Engineer: An isoleucine near the end of a helix stands out on our target, a DUF2513 domain-containing protein from Helicobacter sp. 12S02634-8. Our binder is an antibody Fv, numbered sequentially along each chain.

Target: MEKEMKNIELFDRYTGLIFTELLEEFPLKKWIHIESFTKIPLVNELEHPYENKIFIGTLQWLAEEGYIKMKTPNHYGAECILTGKALALLKSKPKSIQENGKSYGEMLIEMSKIAGGEGFNAVVNAILSKIL

Starting design: VH: EVQLQQSGPELVQPGASVKISCKTSGYTTTDIIFHWVKQSHGKSLEWIGGIALDSGLTSYKQSFKDKATLTVDKSSSTAYMELNSLTSEDSAVYYCATNKLDYWGQGTLVTVSA VL: DILLTQSPAILSVSPGERVSFSCRASQSIRTELHWFQQRINGSPRLLIEYATTRASGIPSRFSGSGSGTDFTLTINSVESEDIADYYCQQVDVGGRTFGSGTKLEIK

Structure prediction before any mutation:
Amino acid sequence: MEKEMKNIELFDRYTGLIFTELLEEFPLKKWIHIESFTKIPLVNELEHPYENKIFIGTLQWLAEEGYIKMKTPNHYGAECILTGKALALLKSKPKSIQENGKSYGEMLIEMSKIAGGEGFNAVVNAILSKIL
Amino acid sequence: EVQLQQSGPELVQPGASVKISCKTSGYTTTDIIFHWVKQSHGKSLEWIGGIALDSGLTSYKQSFKDKATLTVDKSSSTAYMELNSLTSEDSAVYYCATNKLDYWGQGTLVTVSA
Amino acid sequence: DILLTQSPAILSVSPGERVSFSCRASQSIRTELHWFQQRINGSPRLLIEYATTRASGIPSRFSGSGSGTDFTLTINSVESEDIADYYCQQVDVGGRTFGSGTKLEIK
């Protein structure tokens, strides 16, 4: 698609955020507090806005597809860790003639430092193409 | 102490290219990110793009993708920015900065003469 | 592209006064906003990261707040060395974008 749908743009961005945070803490488990990660407050202190609902859906999808484990989920978050499947993927390196053999995980971290949230999209798209 | 030293001022003709440099010292690691920022006289700052020293990975602001080319030299911890096809609108001070933009160079004045 | 609008363009205050700088984003950027100071003839200086976190070495009189589209930088007791231009920067959408800037003048 020449223009990406908002839900897919959010999913890509949130996947990058989740993988980056969990990779930096691995093998320690990380409490993913939804509001702290999205930085969008609850409506009337109770209801997640649309963007947070997409974040929750992203966590659930990554768990169902075997990329993260979630423990003790509640309305506000869950304790998460990367699975071996996700770790193997993020430690893998593109086989192209690209620069010096950085892993996908290293590229996520570097792109987030360069360009913030938008930097994730190119790297996440490469990661997802290997999944599918 | 981290320091960023940029190359000196440039006076160039329209249509030419210019390459300016930014050398770091005081870092103990090589995981440095370089950023480039344009400031036209009396105007706000514009982020041009950034480059990772280790990997050479780049990201550019869309409006600068056809104007700027970022490179690095790992052995000297130096970043370069080349500006092509210069016009009077490219006359500005150009800054480099590192990492979280917490360290900045002194700026390089580029003047494109009519 | 995302637009950051800072208002007013010029603030003029007396020493010791509290001053607030406004930055408004054209779309939500969560809390992915930084603040910079630039004194005359100087390079920019990072003040606040991620809307609220002071950078290393920044005096406690500087604070930041806000999320989504509306952000504020506050100096709770202005000093003469605070004469400068102030810029917000977003890091969420389209790479990095600086705001239009606000000039602080001391009466």

Analyst: That is target Ile114, which meets heavy-chain Ile33, His35 and Trp47. All structures and binding outcomes here are predictions, not measurements.

Engineer: Does changing heavy-chain isoleucine 33 to valine and threonine 58 to alanine cost us binding?

Analyst: Yes, predicted binding falls. In the template, our best design so far, Ile33 in CDR-H1 rests against target Lys113 and Ile114, while Thr58 grazes Met111. Valine may reach less well, but the variant has no reliable pose.

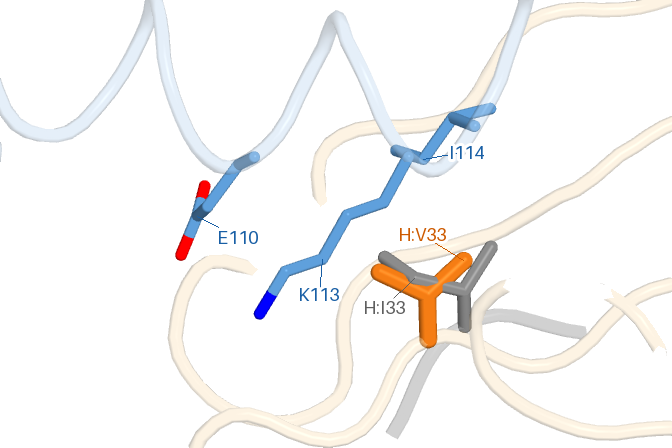
Heavy-chain isoleucine 33 to valine near target Lys113 and Ile114, with the old side chain gray, the new orange and target residues blue. Throughout, dashed lines are the polar contacts of just the one model drawn; some don't hold up in repeat predictions, and the text doesn't count them.

Engineer: Are heavy-chain glycine 50 to arginine and serine 55 to methionine, with light-chain glycine 95 to lysine, beneficial?

Analyst: No, they are predicted to be detrimental. Ser55 in CDR-H2 hydrogen-bonds to target Glu110, which methionine's side chain cannot mimic. The glycines adjoin target Ile114 and Glu118, where bulk might crowd, though the new pose is uncertain.

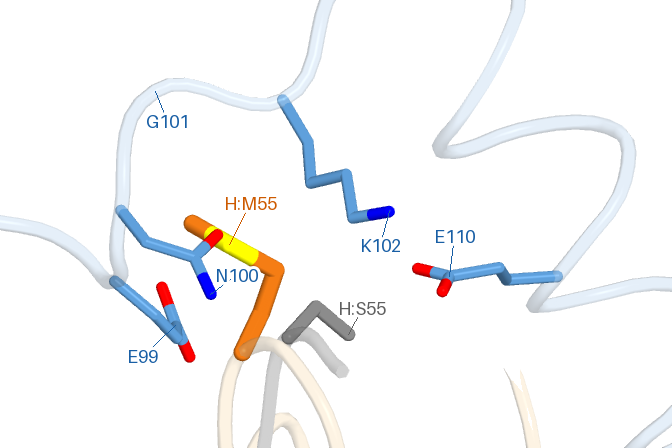
Heavy-chain serine 55 to methionine, overlaid on the template pose near target Lys102 and Glu110.

Engineer: How do heavy-chain isoleucine 33 to methionine and aspartate 54 to asparagine, with light-chain threonine 31 to serine, look?

Analyst: Poor; modelled binding deteriorates. Ile33 loses its branched shape, Asp54 its charge near target Lys102, and Thr31 a methyl beside target Lys39. Without a dependable pose, the cause stays open.

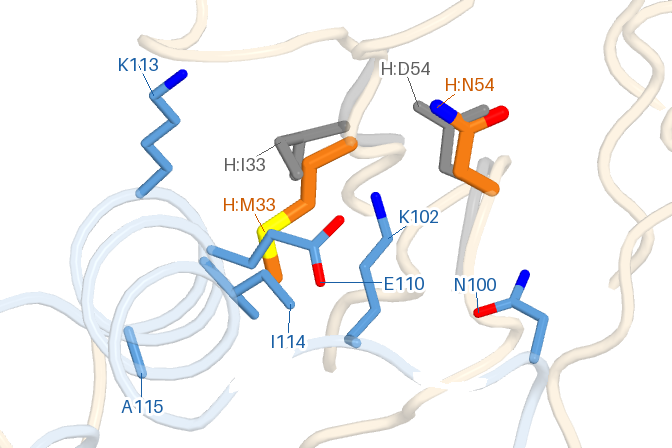
Heavy-chain isoleucine 33 to methionine and aspartate 54 to asparagine, overlaid on the template pose near target Lys102 and Ile114.

Engineer: Describe binding with heavy-chain serine 59 to threonine and light-chain glycine 95 to leucine.

Analyst: It is predicted to be weaker than the template's. Ser59 brushes target Met111, Ile114 and Ala115, and Gly95's backbone hydrogen-bonds to target Glu118. Leucine might distort CDR-L3, but no clear pose emerges.

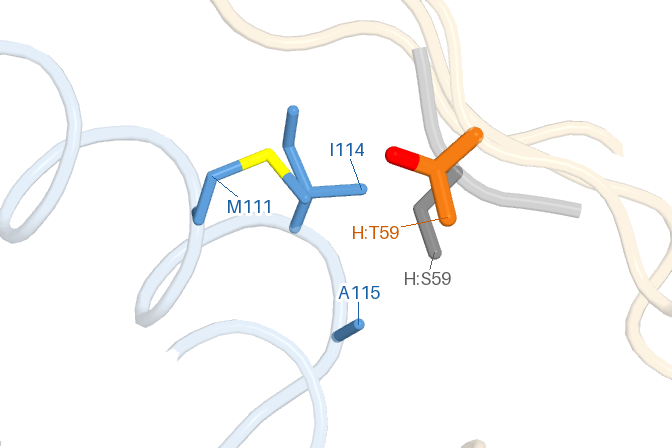
Heavy-chain serine 59 to threonine, overlaid on the template pose near target Met111, Ile114 and Ala115.

Engineer: Is there a cost to heavy-chain leucine 57 to glutamine, with light-chain arginine 30 to lysine and arginine 96 to valine?

Analyst: Yes, computed binding drops. Leu57 lies against target Met107 and Met111, Arg30 against Lys39, and Arg96 hydrogen-bonds to the Lys113 and Ile114 backbone. Glutamine is less greasy and valine cannot offer those bonds; either could matter, with the pose unresolved.

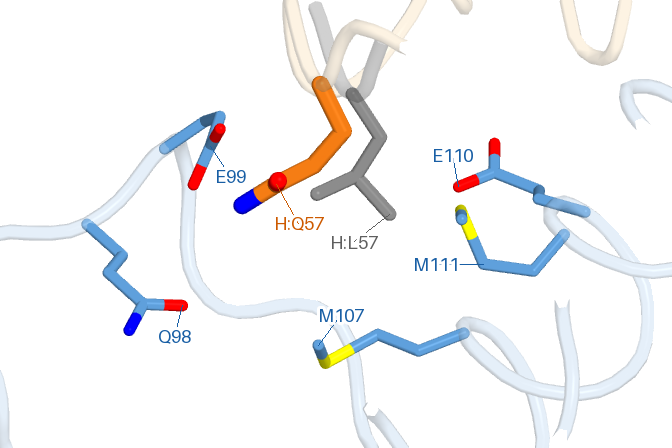
Heavy-chain leucine 57 to glutamine, overlaid on the template pose near target Met107 and Met111.

Engineer: Do heavy-chain glycine 50 to alanine and glycine 56 to serine, with light-chain aspartate 92 to glycine, help?

Analyst: No, they are expected to hurt. Gly50 skims target Ile114, Gly56 has no lasting contact, and Asp92 skims Arg13, Gly117 and Glu118. These faint contacts explain little, and the variant's placement is unreliable.

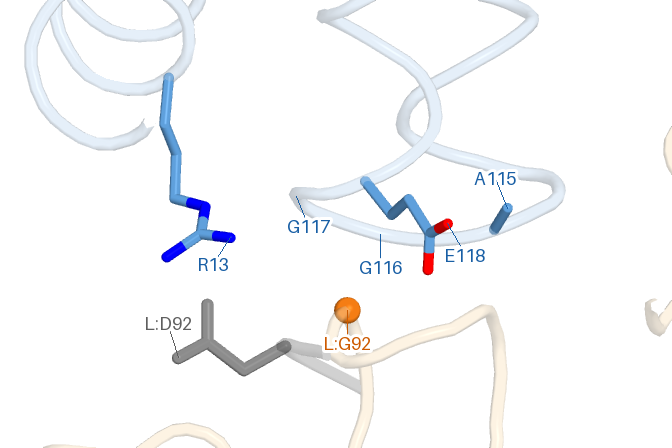
Light-chain aspartate 92 to glycine, overlaid on the template pose near target Arg13, Gly117 and Glu118.

Engineer: How do light-chain glutamine 27 to tyrosine and valine 93 to threonine look?

Analyst: Promising: predicted binding improves, and this becomes the template. Neither position held a contact before. Now Tyr27 in CDR-L1 lies against target Lys39 and Thr93 grazes Arg13. A ring along lysine's hydrocarbon stem may offset the loss of light-chain Val91's backbone bond to target Gly117 and heavy-chain Trp47's contact with Ile114.

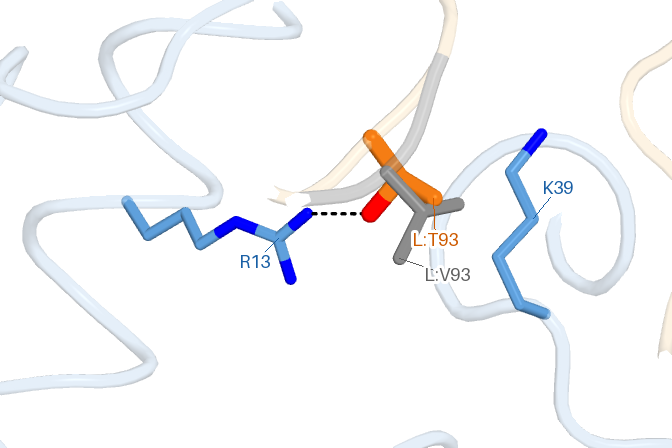
Light-chain valine 93 to threonine near target Arg13 and Lys39, with the old binder overlaid on the new pose.

Engineer: Describe binding with heavy-chain leucine 57 to glutamine and light-chain tyrosine 27 to leucine.

Analyst: It is modelled as far weaker, with no trustworthy pose. The substitutions remove both the ring beside target Lys39 and the hydrophobic partner of Met107 and Met111, so neither can be blamed alone.

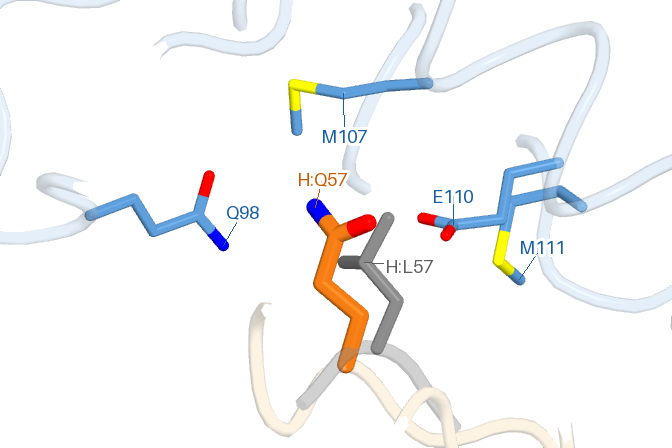
Heavy-chain leucine 57 to glutamine, overlaid on the template pose near target Met107, Glu110 and Met111.

Engineer: Do heavy-chain threonine 58 to alanine and light-chain threonine 93 to valine cost anything?

Analyst: No, predicted binding rises, and both enter the template. Ala58 grazes target Met111 as threonine did. Restored Val93 trades a faint touch on target Arg13 for packing against Lys39, plausibly suiting its nonpolar stem. Ala58 seems tolerable here, casting suspicion on Val33 in round one.

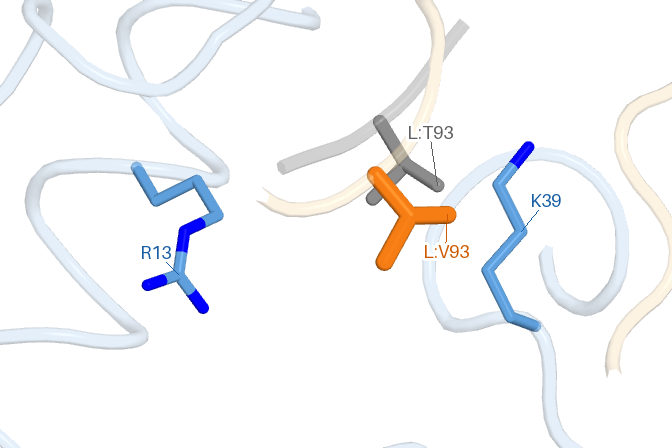
Light-chain threonine 93 to valine near target Arg13 and Lys39.

Engineer: Is heavy-chain aspartate 54 to lysine beneficial, together with light-chain tyrosine 27 to glutamine and glycine 94 to phenylalanine?

Analyst: Yes, greatly so in the predictions, and all three carry forward. Gly94 only brushed target Glu118, whereas Phe94 nestles against Arg13, Leu17, Phe120 and Asn121. Position 54 gives up a salt bridge to target Lys102, and position 27 leaves Lys39. The pose shifts, bringing heavy-chain Trp47 onto target Gly116 and Gly117. Burying the ring on a partly hydrophobic patch probably drives the gain, though this round does not isolate it.

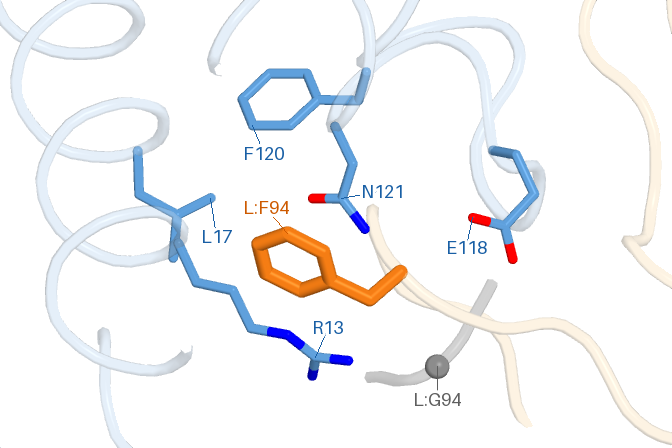
Light-chain glycine 94 to phenylalanine near target Arg13, Leu17, Phe120 and Asn121.

Engineer: How do heavy-chain leucine 57 to tyrosine and light-chain isoleucine 29 to methionine look?

Analyst: Poor; computed binding declines. Leu57 meets target Met107 and Glu110, while Tyr57 meets Lys102, Met107 and Met111. Position 29 skims target Lys39 either way. The contacts do not explain the decline.

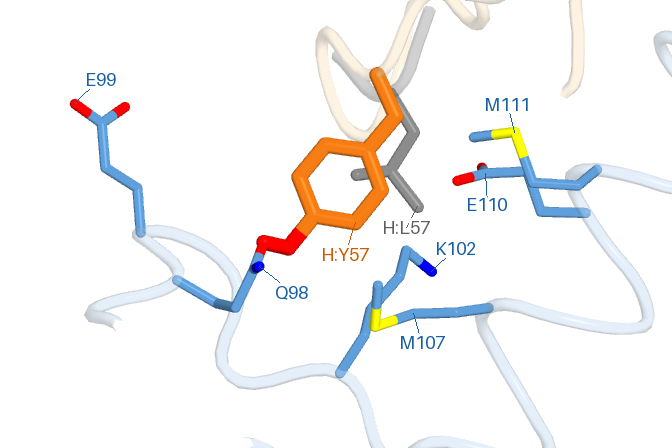
Heavy-chain leucine 57 to tyrosine near target Lys102, Met107, Glu110 and Met111.

Engineer: Describe binding with heavy-chain alanine 58 to glycine and light-chain arginine 30 to glutamine.

Analyst: It is predicted to roughly match the template, which stays. Gln30 keeps arginine's packing on target Lys39 but loses its hydrogen bond to Ser36, suggesting that bond is dispensable. Position 58 still grazes target Met111 and Ile114.

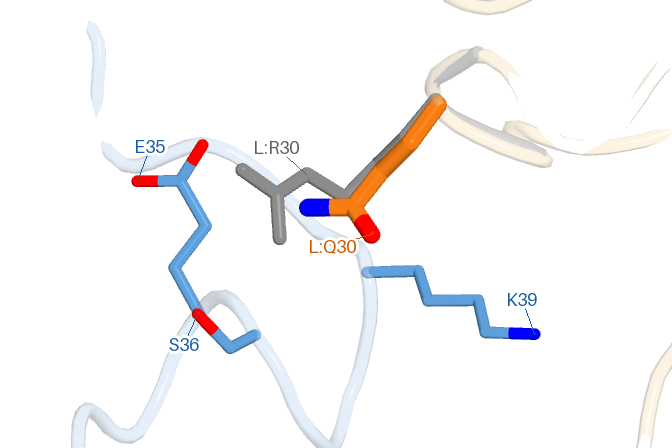
Light-chain arginine 30 to glutamine near target Ser36 and Lys39.

Engineer: Do heavy-chain glycine 50 to proline and serine 55 to isoleucine, with light-chain phenylalanine 94 to leucine, cost us binding?

Analyst: Yes, the predicted loss is large, and no pose is convincing. Proline constrains the backbone near target Ile114, isoleucine removes the hydroxyl bonding to Glu110, and leucine replaces the ring against Leu17 and Phe120. Any could contribute.

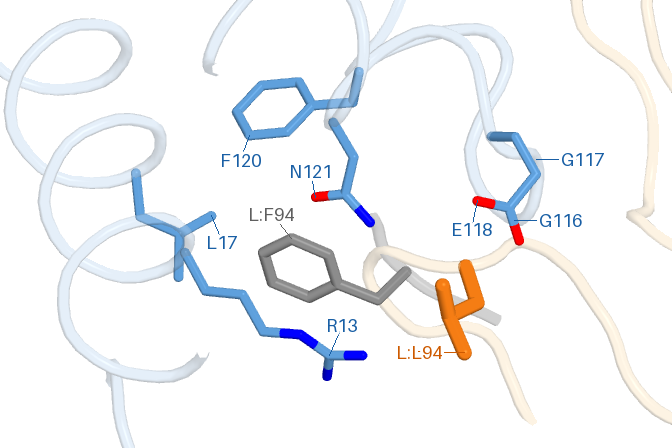
Light-chain phenylalanine 94 to leucine, overlaid on the template pose near target Arg13, Leu17 and Phe120.

Engineer: Are light-chain valine 91 to leucine and aspartate 92 to asparagine beneficial?

Analyst: No, they are modelled as detrimental. Leu91 packs more fully on target Ala115. Asn92 keeps the backbone bond to target Gly116 but loses the salt bridge to Lys39, so the missing charge may outweigh the extra packing.

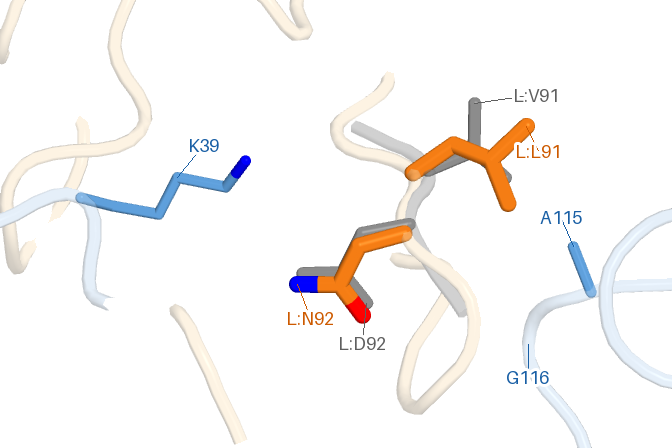
Light-chain valine 91 to leucine and aspartate 92 to asparagine near target Lys39, Ala115 and Gly116.

Engineer: How does heavy-chain leucine 57 to phenylalanine look, with light-chain aspartate 92 to glutamate and glycine 95 to tyrosine?

Analyst: Very poor; expected binding deteriorates sharply. Glutamate keeps the charge that pairs with target Lys39 but lengthens its reach, while rings replace Leu57 beside Met107 and Gly95 beside Gly116. Crowding is plausible, but the pose is indeterminate.

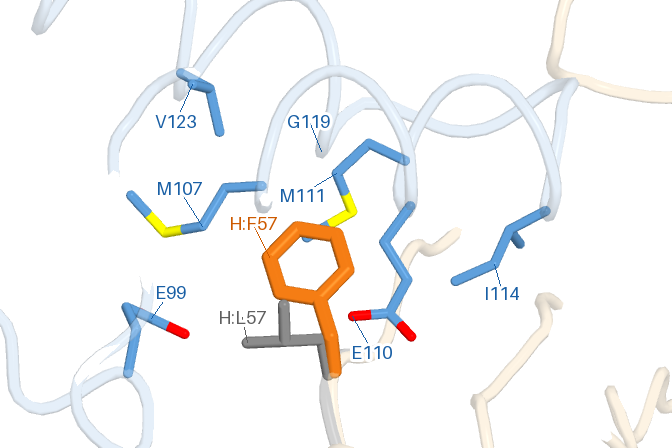
Heavy-chain leucine 57 to phenylalanine, overlaid on the template pose near target Met107, Glu110 and Met111.

Engineer: Which design comes out best?

Analyst: The round-ten template: VH: EVQLQQSGPELVQPGASVKISCKTSGYTTTDIIFHWVKQSHGKSLEWIGGIALKSGLASYKQSFKDKATLTVDKSSSTAYMELNSLTSEDSAVYYCATNKLDYWGQGTLVTVSA VL: DILLTQSPAILSVSPGERVSFSCRASQSIRTELHWFQQRINGSPRLLIEYATTRASGIPSRFSGSGSGTDFTLTINSVESEDIADYYCQQVDVFGRTFGSGTKLEIK

It differs from the start by heavy-chain Lys54 and Ala58 and light-chain Phe94. Its predicted binding is far better, with a confidently modelled interface.

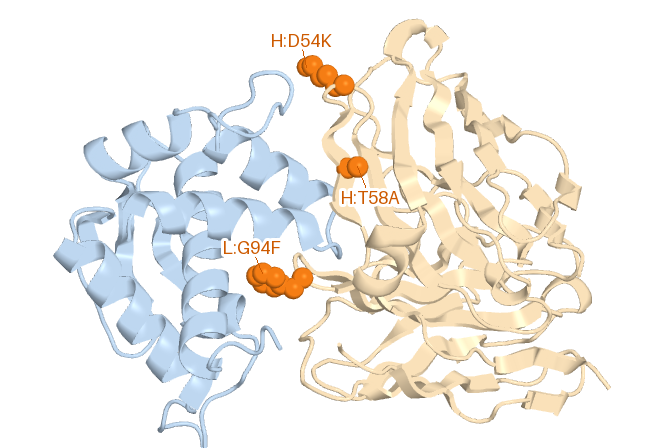
The final complex, target pale blue and binder pale orange, with side chains that differ from the start as orange spheres.

Engineer: What does this target want?

Analyst: The predictions favor an aromatic ring at light-chain 94 and valine at 93 against target Leu17 and Phe120, with light-chain Glu32 and Asp92 pairing with target Lys39. Light-chain 92, 93 and Arg96 hydrogen-bond to the target backbone from Ile114 to Gly116. On the heavy chain, they favor hydrophobic Ile33 and Trp47 around target Ile114, Ser55's hydroxyl at Glu110, and aliphatic Leu57 on Met107.

They disfavor enlarging heavy-chain Gly50 or light-chain Gly95, placing polar or aromatic residues at heavy-chain 57, and removing the charge at light-chain 92. Every round combines substitutions, so these preferences remain inferences.